Researcher: The target is adenosylcobinamide kinase from Propionibacteriales.

Target sequence: MAPSVGRGRFCGVLTLVIGGARSGKSRYAEGLLRDRTDVTYVATGYPGDADDAAWAERVRVHQERRPVSWGSIETLDVARMASEPGGPLLVDCLTLWLTRIMDGHDCWSDEGWARNQAGFRLEVADFVDTLAHAGRDVVLVTNEVGQGVIPADPGTRRFVDEMGALNAAVAAVANDVVWCVAGRTVRL

Starting minibinder: SSRARRERIFRYLIERIRDLGGTPEQLRHFAPFLRFMLSIIDDDDLDELEADLARIIRRAVRR

Predicted complex (target, then binder):
Amino acid sequence: MAPSVGRGRFCGVLTLVIGGARSGKSRYAEGLLRDRTDVTYVATGYPGDADDAAWAERVRVHQERRPVSWGSIETLDVARMASEPGGPLLVDCLTLWLTRIMDGHDCWSDEGWARNQAGFRLEVADFVDTLAHAGRDVVLVTNEVGQGVIPADPGTRRFVDEMGALNAAVAAVANDVVWCVAGRTVRL
Amino acid sequence: SSRARRERIFRYLIERIRDLGGTPEQLRHFAPFLRFMLSIIDDDDLDELEADLARIIRRAVRR
């Protein structure tokens, strides 16, 4: 039987923007979408305390940098959002996303890692697969890690290894991969 | 400055470990991780990182 061809591809463009600290990666990613009015910005870290005035001011400053037309949401549920119809998503960042996913699977202790790594890796694989078939444009910001001194502690080594693996897995399914270095970009 | 802000976050998180009853061994274990994460995350995301790291510490020390 010939391979089944499903409905025509309605997948959006998946772009991975990768760089080190202060590489300009977030500014570049925002620039890719600057002409769009229907973007949803997705922040992936834990939200701060809503009663903290310093936190509220940081949120306000971040929102003022972006076009007023863009939506903003703080969520870990990036795969679900990518599966929903809509305008482009700008996800900033996979680094904080991975930190939270690893924390939820107790990946920091040796015992937790031994118990939970298979479930953790399955969740990450499902996330990548969902992104590969998303029906909307998605721009993902991530950190390049592992170019430097390898930390000695097991938790940091796991994070560096898993961040590298996640970046590679996303890059393998992305339509565009852009490396930001010294405020410049290289298409990979 | 960005360096001063990161140092304040680092010191806060180290004191958090102590306040939760963390051992000297846990301090030695977590300090490199905290330094590493603070070195790779840009200024715009530091508040979120601080919240993430505080949660990681709380779970790890209470165990």

All structures and outcomes here are computed predictions, with nothing measured in a lab.

Imagine a candidate differing from the start only by I41H+A51L. How would its affinity compare?

Modeller: Lower, by prediction. In the binder's loop, Ile41 rests against target Thr95 and Leu96, whereas histidine leaves Leu96 and hydrogen-bonds to target Asn143. Binder Leu51 reaches target Trp55 and Arg58, but the binder shifts and its Asp44 loses a salt bridge to target Arg65. Either edit could be responsible.

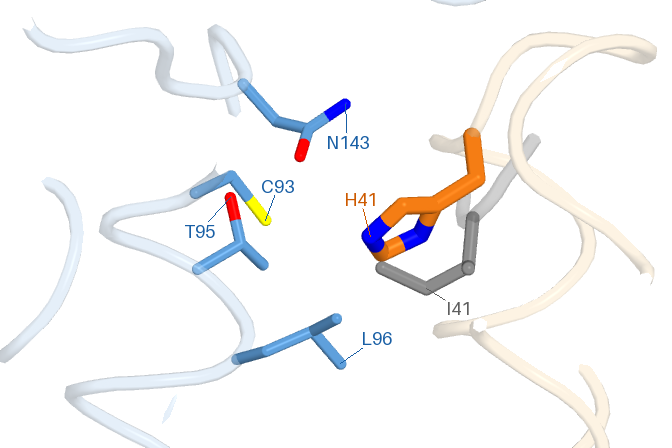
I41H beside target Thr95, Leu96 and Asn143, with the old side chain gray, the new one orange and target residues blue. The close-ups each come from a single predicted structure, whose polar contacts are dashed; the description keeps to bonds found in a majority of the models.

Researcher: What's the effect of I41Y+D47Q on binding?

Modeller: Negative, in the prediction. Binder Tyr41 only grazes the surface around target Thr95 and Leu96. In binder helix 3, neutral Gln47 gives up aspartate's salt bridge to target Arg58 and its contact with Trp55. The binder shifts again, and the start remains the running best.

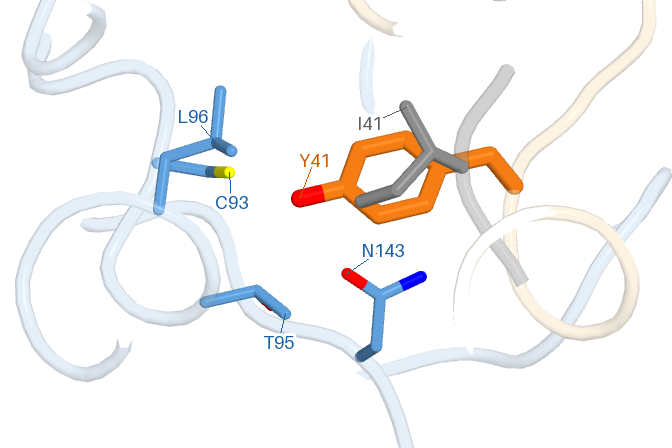
I41Y beside target Cys93, Thr95, Leu96 and Asn143.

Researcher: Does P32S+R55H favour or disfavour binding?

Modeller: It is predicted to favour binding, and both edits carry forward. In binder helix 2, Pro32 hardly reaches target Asp153, while serine sits against it and hydrogen-bonds to target Thr156. Nearby, binder His29 gains contacts with target Trp108 and Asp153. Binder position 55 touches target Tyr46 either way, so serine seems the likelier contributor, though no candidate isolates it.

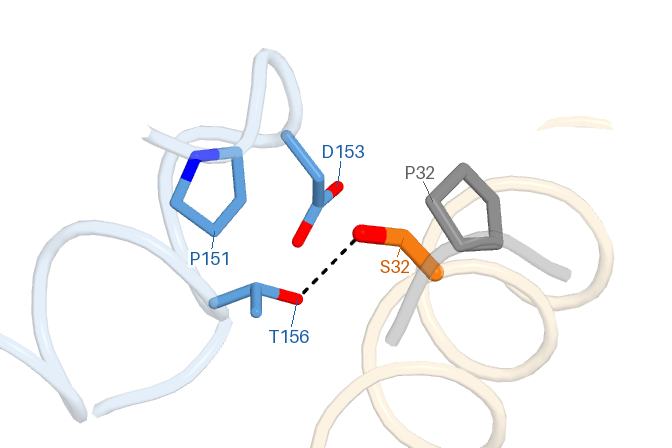
P32S beside target Pro151, Asp153 and Thr156.

Researcher: Suppose only H29F is added. How does affinity compare with the running best?

Modeller: Predicted affinity is higher, so the edit stays. Binder Phe29 covers target Trp108, Asp153 and Gly155 as histidine does, without the hydrogen bond to Asp153. A more hydrophobic ring beside the tryptophan may be worth more than that bond.

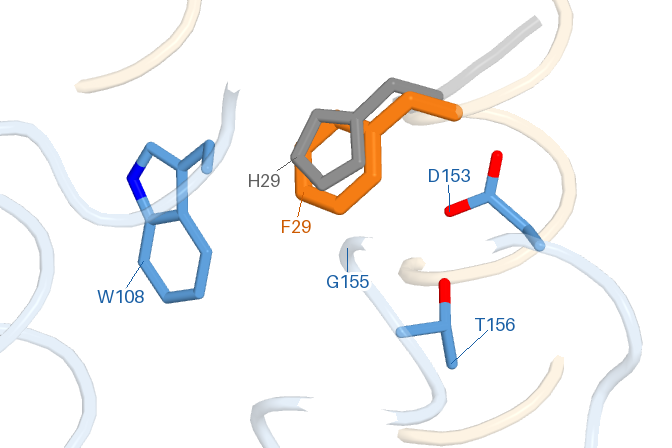
H29F beside target Trp108, Asp153 and Gly155.

Researcher: Briefly, what's the effect of M37N?

Modeller: Strongly negative for predicted binding, so it is dropped. Met37, in binder helix 2, lies against target Thr95 and Phe159. With asparagine the binder cannot be placed reliably, leaving no new contacts to interpret. A short polar amide probably substitutes poorly for a long nonpolar chain here.

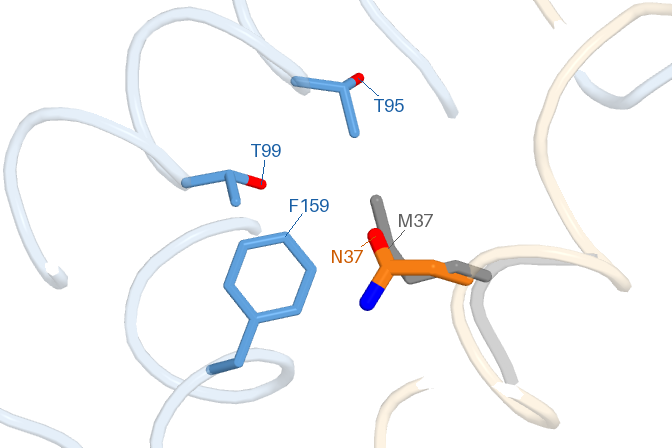
M37N beside target Thr95, Thr99 and Phe159.

Researcher: Is binding favoured or disfavoured by F33L?

Modeller: Disfavoured, as modelled, so binder Phe33 stays. Its ring fits against target Thr99, Trp108, Thr156 and Phe159, while leucine keeps only the backbone hydrogen bond to Thr156. In this candidate, the smaller side chain apparently cannot span that patch.

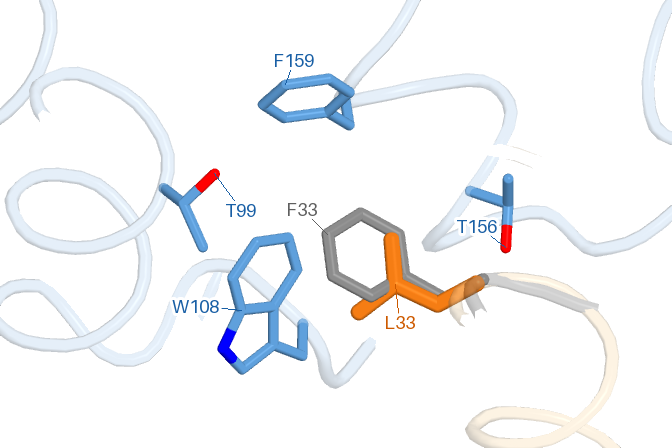
F33L beside target Thr99, Trp108, Thr156 and Phe159.

Researcher: Picture the running best with just D44E. How would its affinity compare?

Modeller: Expected affinity is comparable, and the edit is not kept. Near the start of binder helix 3, either acid makes a salt bridge to target Arg65 and a backbone hydrogen bond to target His62. A new bridge from binder Arg28 to target Asp153 brings no evident benefit.

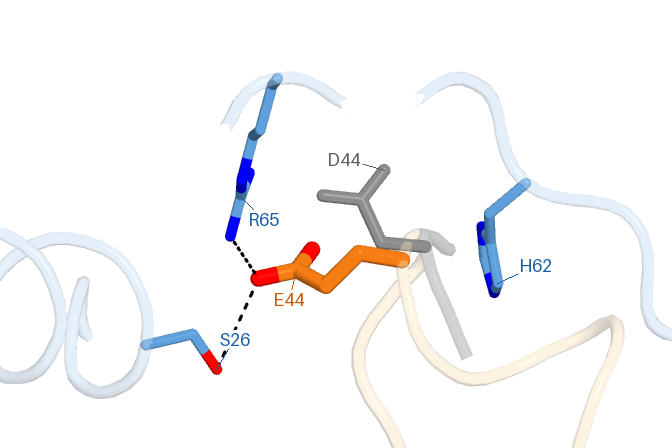
D44E beside target Ser26, His62 and Arg65.

Researcher: What's the effect of D42Y+D43E, in short?

Modeller: Strongly negative for computed binding, and neither is kept. Asp42 in the binder's loop touches target Ala21, hydrogen-bonds to the Arg22 backbone and pairs with Lys25. Tyrosine still bonds to target Arg22 but has no charge for the lysine. Binder Glu43 also loses aspartate's salt bridge to Arg22. Short acids seem suited to this basic site, although the two edits' shares are unresolved.

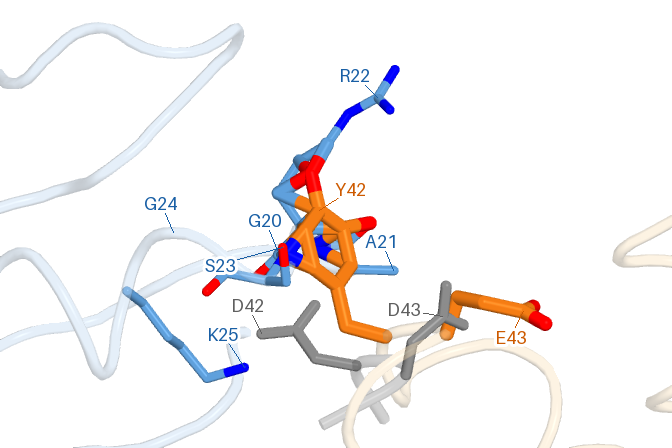
D42Y+D43E beside target Ala21, Arg22 and Lys25.

Researcher: Does H55M+R59N favour binding or work against it?

Modeller: Neither, by prediction, so the running best stands. In binder helix 3, Met55 leans on target Tyr46 as histidine does. Binder Asn59 keeps a hydrogen bond to Tyr46 and replaces the salt bridge to target Asp103 with a hydrogen bond. Binder Arg63 gains a bridge to target Asp106, which may compensate.

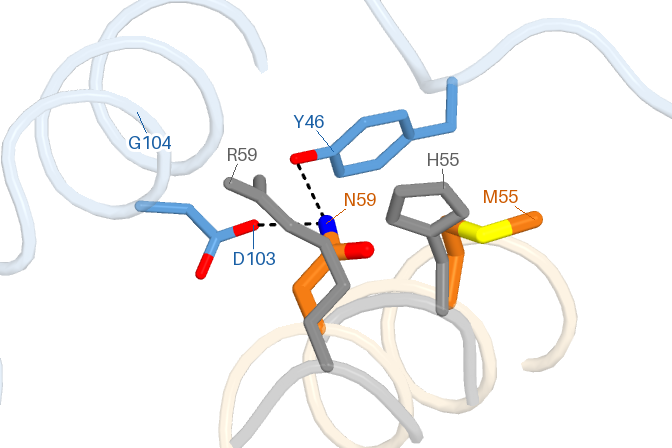
H55M+R59N beside target Tyr46, Asp103 and Gly104.

Researcher: If a candidate differs only by E48Y+D52T, where does its affinity fall?

Modeller: It is predicted to be higher, and this becomes the running best. Binder Glu48 touches target Leu96, whereas tyrosine spreads over target Ala43, Gly45, Trp55 and Glu74, hydrogen-bonding to the last. Binder Thr52 keeps aspartate's bond to the target Tyr46 backbone and trades contact with Gly45 for Arg100. A broad, uncharged ring plausibly suits the surroundings of Glu74 better than an acid, but the gain belongs to the pair.

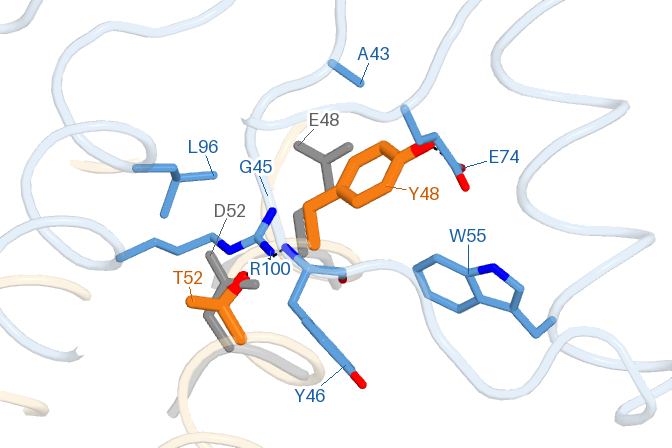
E48Y+D52T beside target Ala43, Gly45, Tyr46, Trp55, Glu74 and Arg100.

Researcher: A verdict on the effect of L53M+I56V on binding?

Modeller: Neutral, as computed, and neither carries forward. Binder position 53 only skims target Thr99 with either side chain, and binder Val56 meets target Asp103 as isoleucine does.

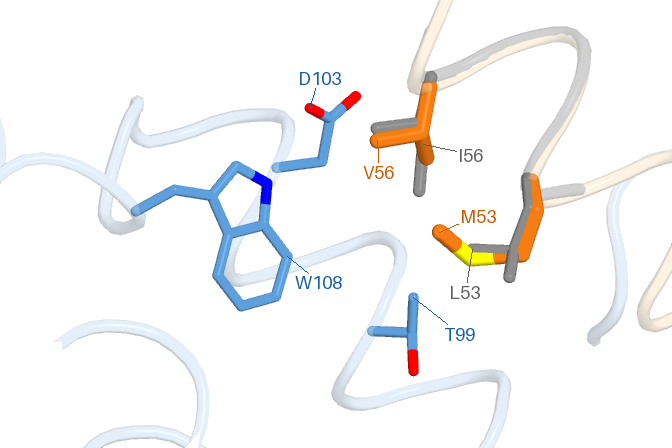
L53M+I56V beside target Thr99, Asp103 and Trp108.

Researcher: Would A51G favour or disfavour binding?

Modeller: It is expected to do neither, so binder Ala51 stays. Its methyl rests on target Trp55, which glycine scarcely reaches. Binder Tyr48 also exchanges Trp55 for target Tyr46 and Pro47, so the packing seems to rearrange at little cost.

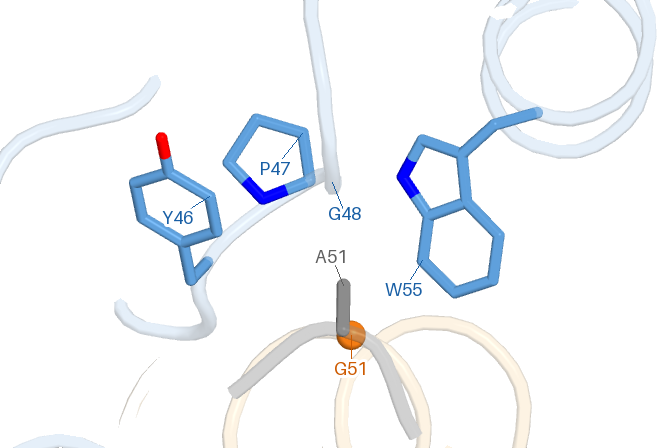
A51G beside target Tyr46, Pro47, Gly48 and Trp55.

Researcher: Imagine the running best with F36V+I40Y. How does affinity compare?

Modeller: Modelled affinity is lower, and both edits are dropped. In binder helix 2, Phe36 spans target Val145, Thr156, Phe159 and Val160, while valine retains only Thr156. Binder Tyr40 keeps the backbone bond to target Asn143 and adds contacts with Val145 and Phe159. Those apparently cannot replace the missing ring, though tyrosine may carry its own cost.

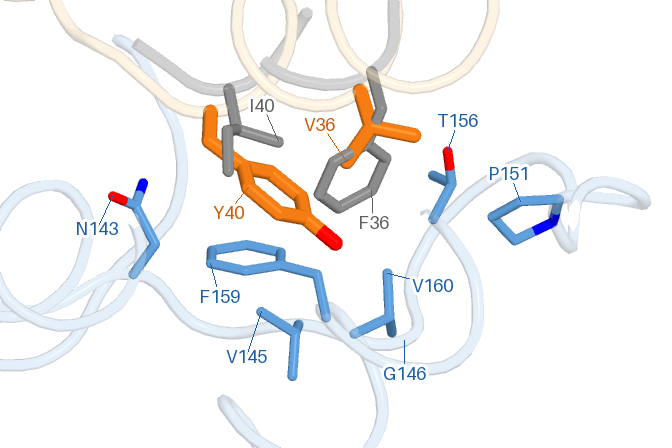
F36V+I40Y beside target Asn143, Val145, Thr156, Phe159 and Val160.

Researcher: And the effect of F33A+M37G, briefly?

Modeller: Strongly negative for predicted binding, so neither is kept. The edits strip away binder side chains that cover target Thr95, Thr99, Trp108, Thr156 and Phe159, and no dependable arrangement of the complex emerges. Lost hydrophobic packing is a likely cause, and glycine may also loosen the helix.

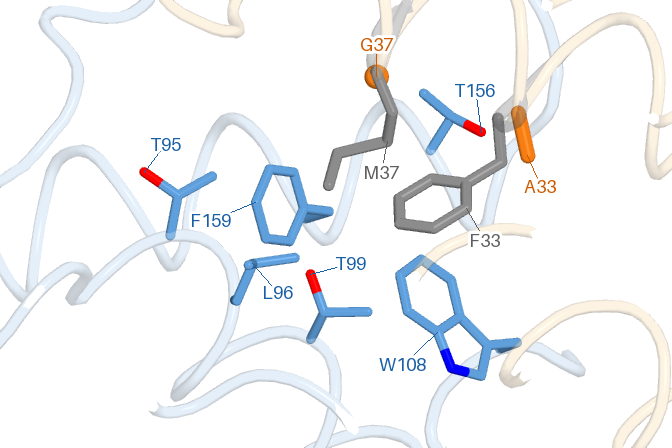
F33A+M37G beside target Thr95, Thr99, Trp108 and Phe159.

Researcher: Does F33L+I56V favour or disfavour binding?

Modeller: Neither, in the prediction, and the running best is unchanged. Binder Leu33 loses most of the ring's packing but retains target Trp108 and the backbone bond to Thr156. Binder Val56 now touches Trp108 as well as target Asp103. That might explain why F33L is tolerated here, but this candidate also carries E48Y+D52T, so valine cannot be singled out.

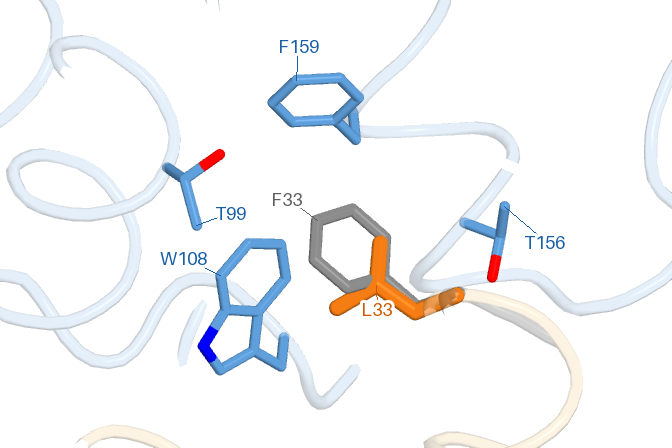
F33L beside target Thr99, Trp108, Thr156 and Phe159.

Researcher: Which design is best overall?

Modeller: The one carrying H29F+P32S+E48Y+D52T+R55H. It is predicted to bind far better than the start, with a confidently modelled interface.

Final sequence: SSRARRERIFRYLIERIRDLGGTPEQLRFFASFLRFMLSIIDDDDLDYLEATLAHIIRRAVRR

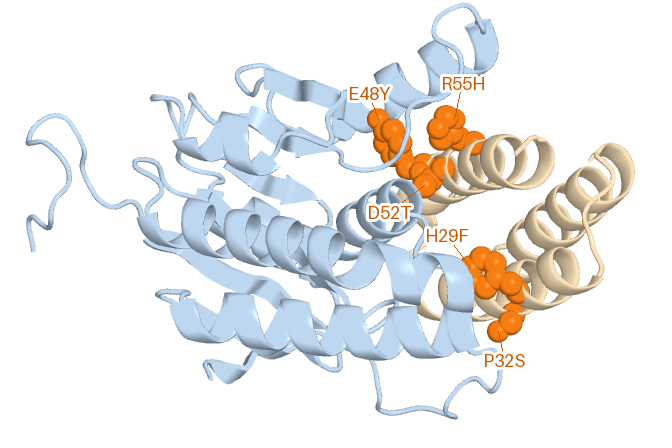
The final complex, with the target pale blue, the binder pale orange and side chains that differ from the start as orange spheres.

Researcher: What does this target want from a binder?

Modeller: The predictions favour large nonpolar side chains along binder helix 2, where Phe29, Phe33, Phe36 and Met37 cover the target surface around Trp108, Thr156 and Phe159. Beside them, the binder's small, polar Ser32 bonds to target Thr156.

They also favour acids at binder positions 42, 43, 44 and 47, facing target Lys25, Arg22, Arg65 and Arg58 respectively, with either acid serving at 44. Further along helix 3, they prefer Tyr48 with Thr52, hydrogen-bonding to target Glu74 and the Tyr46 backbone. Binder positions 51, 53, 55, 56 and 59 tolerate some variation.

They argue against a short polar residue at binder position 37 and for caution in shrinking Phe33. On the less direct evidence of paired edits, they also discourage shrinking binder Phe36, putting polar rings in place of Ile41, and removing the charge at 42 or 47.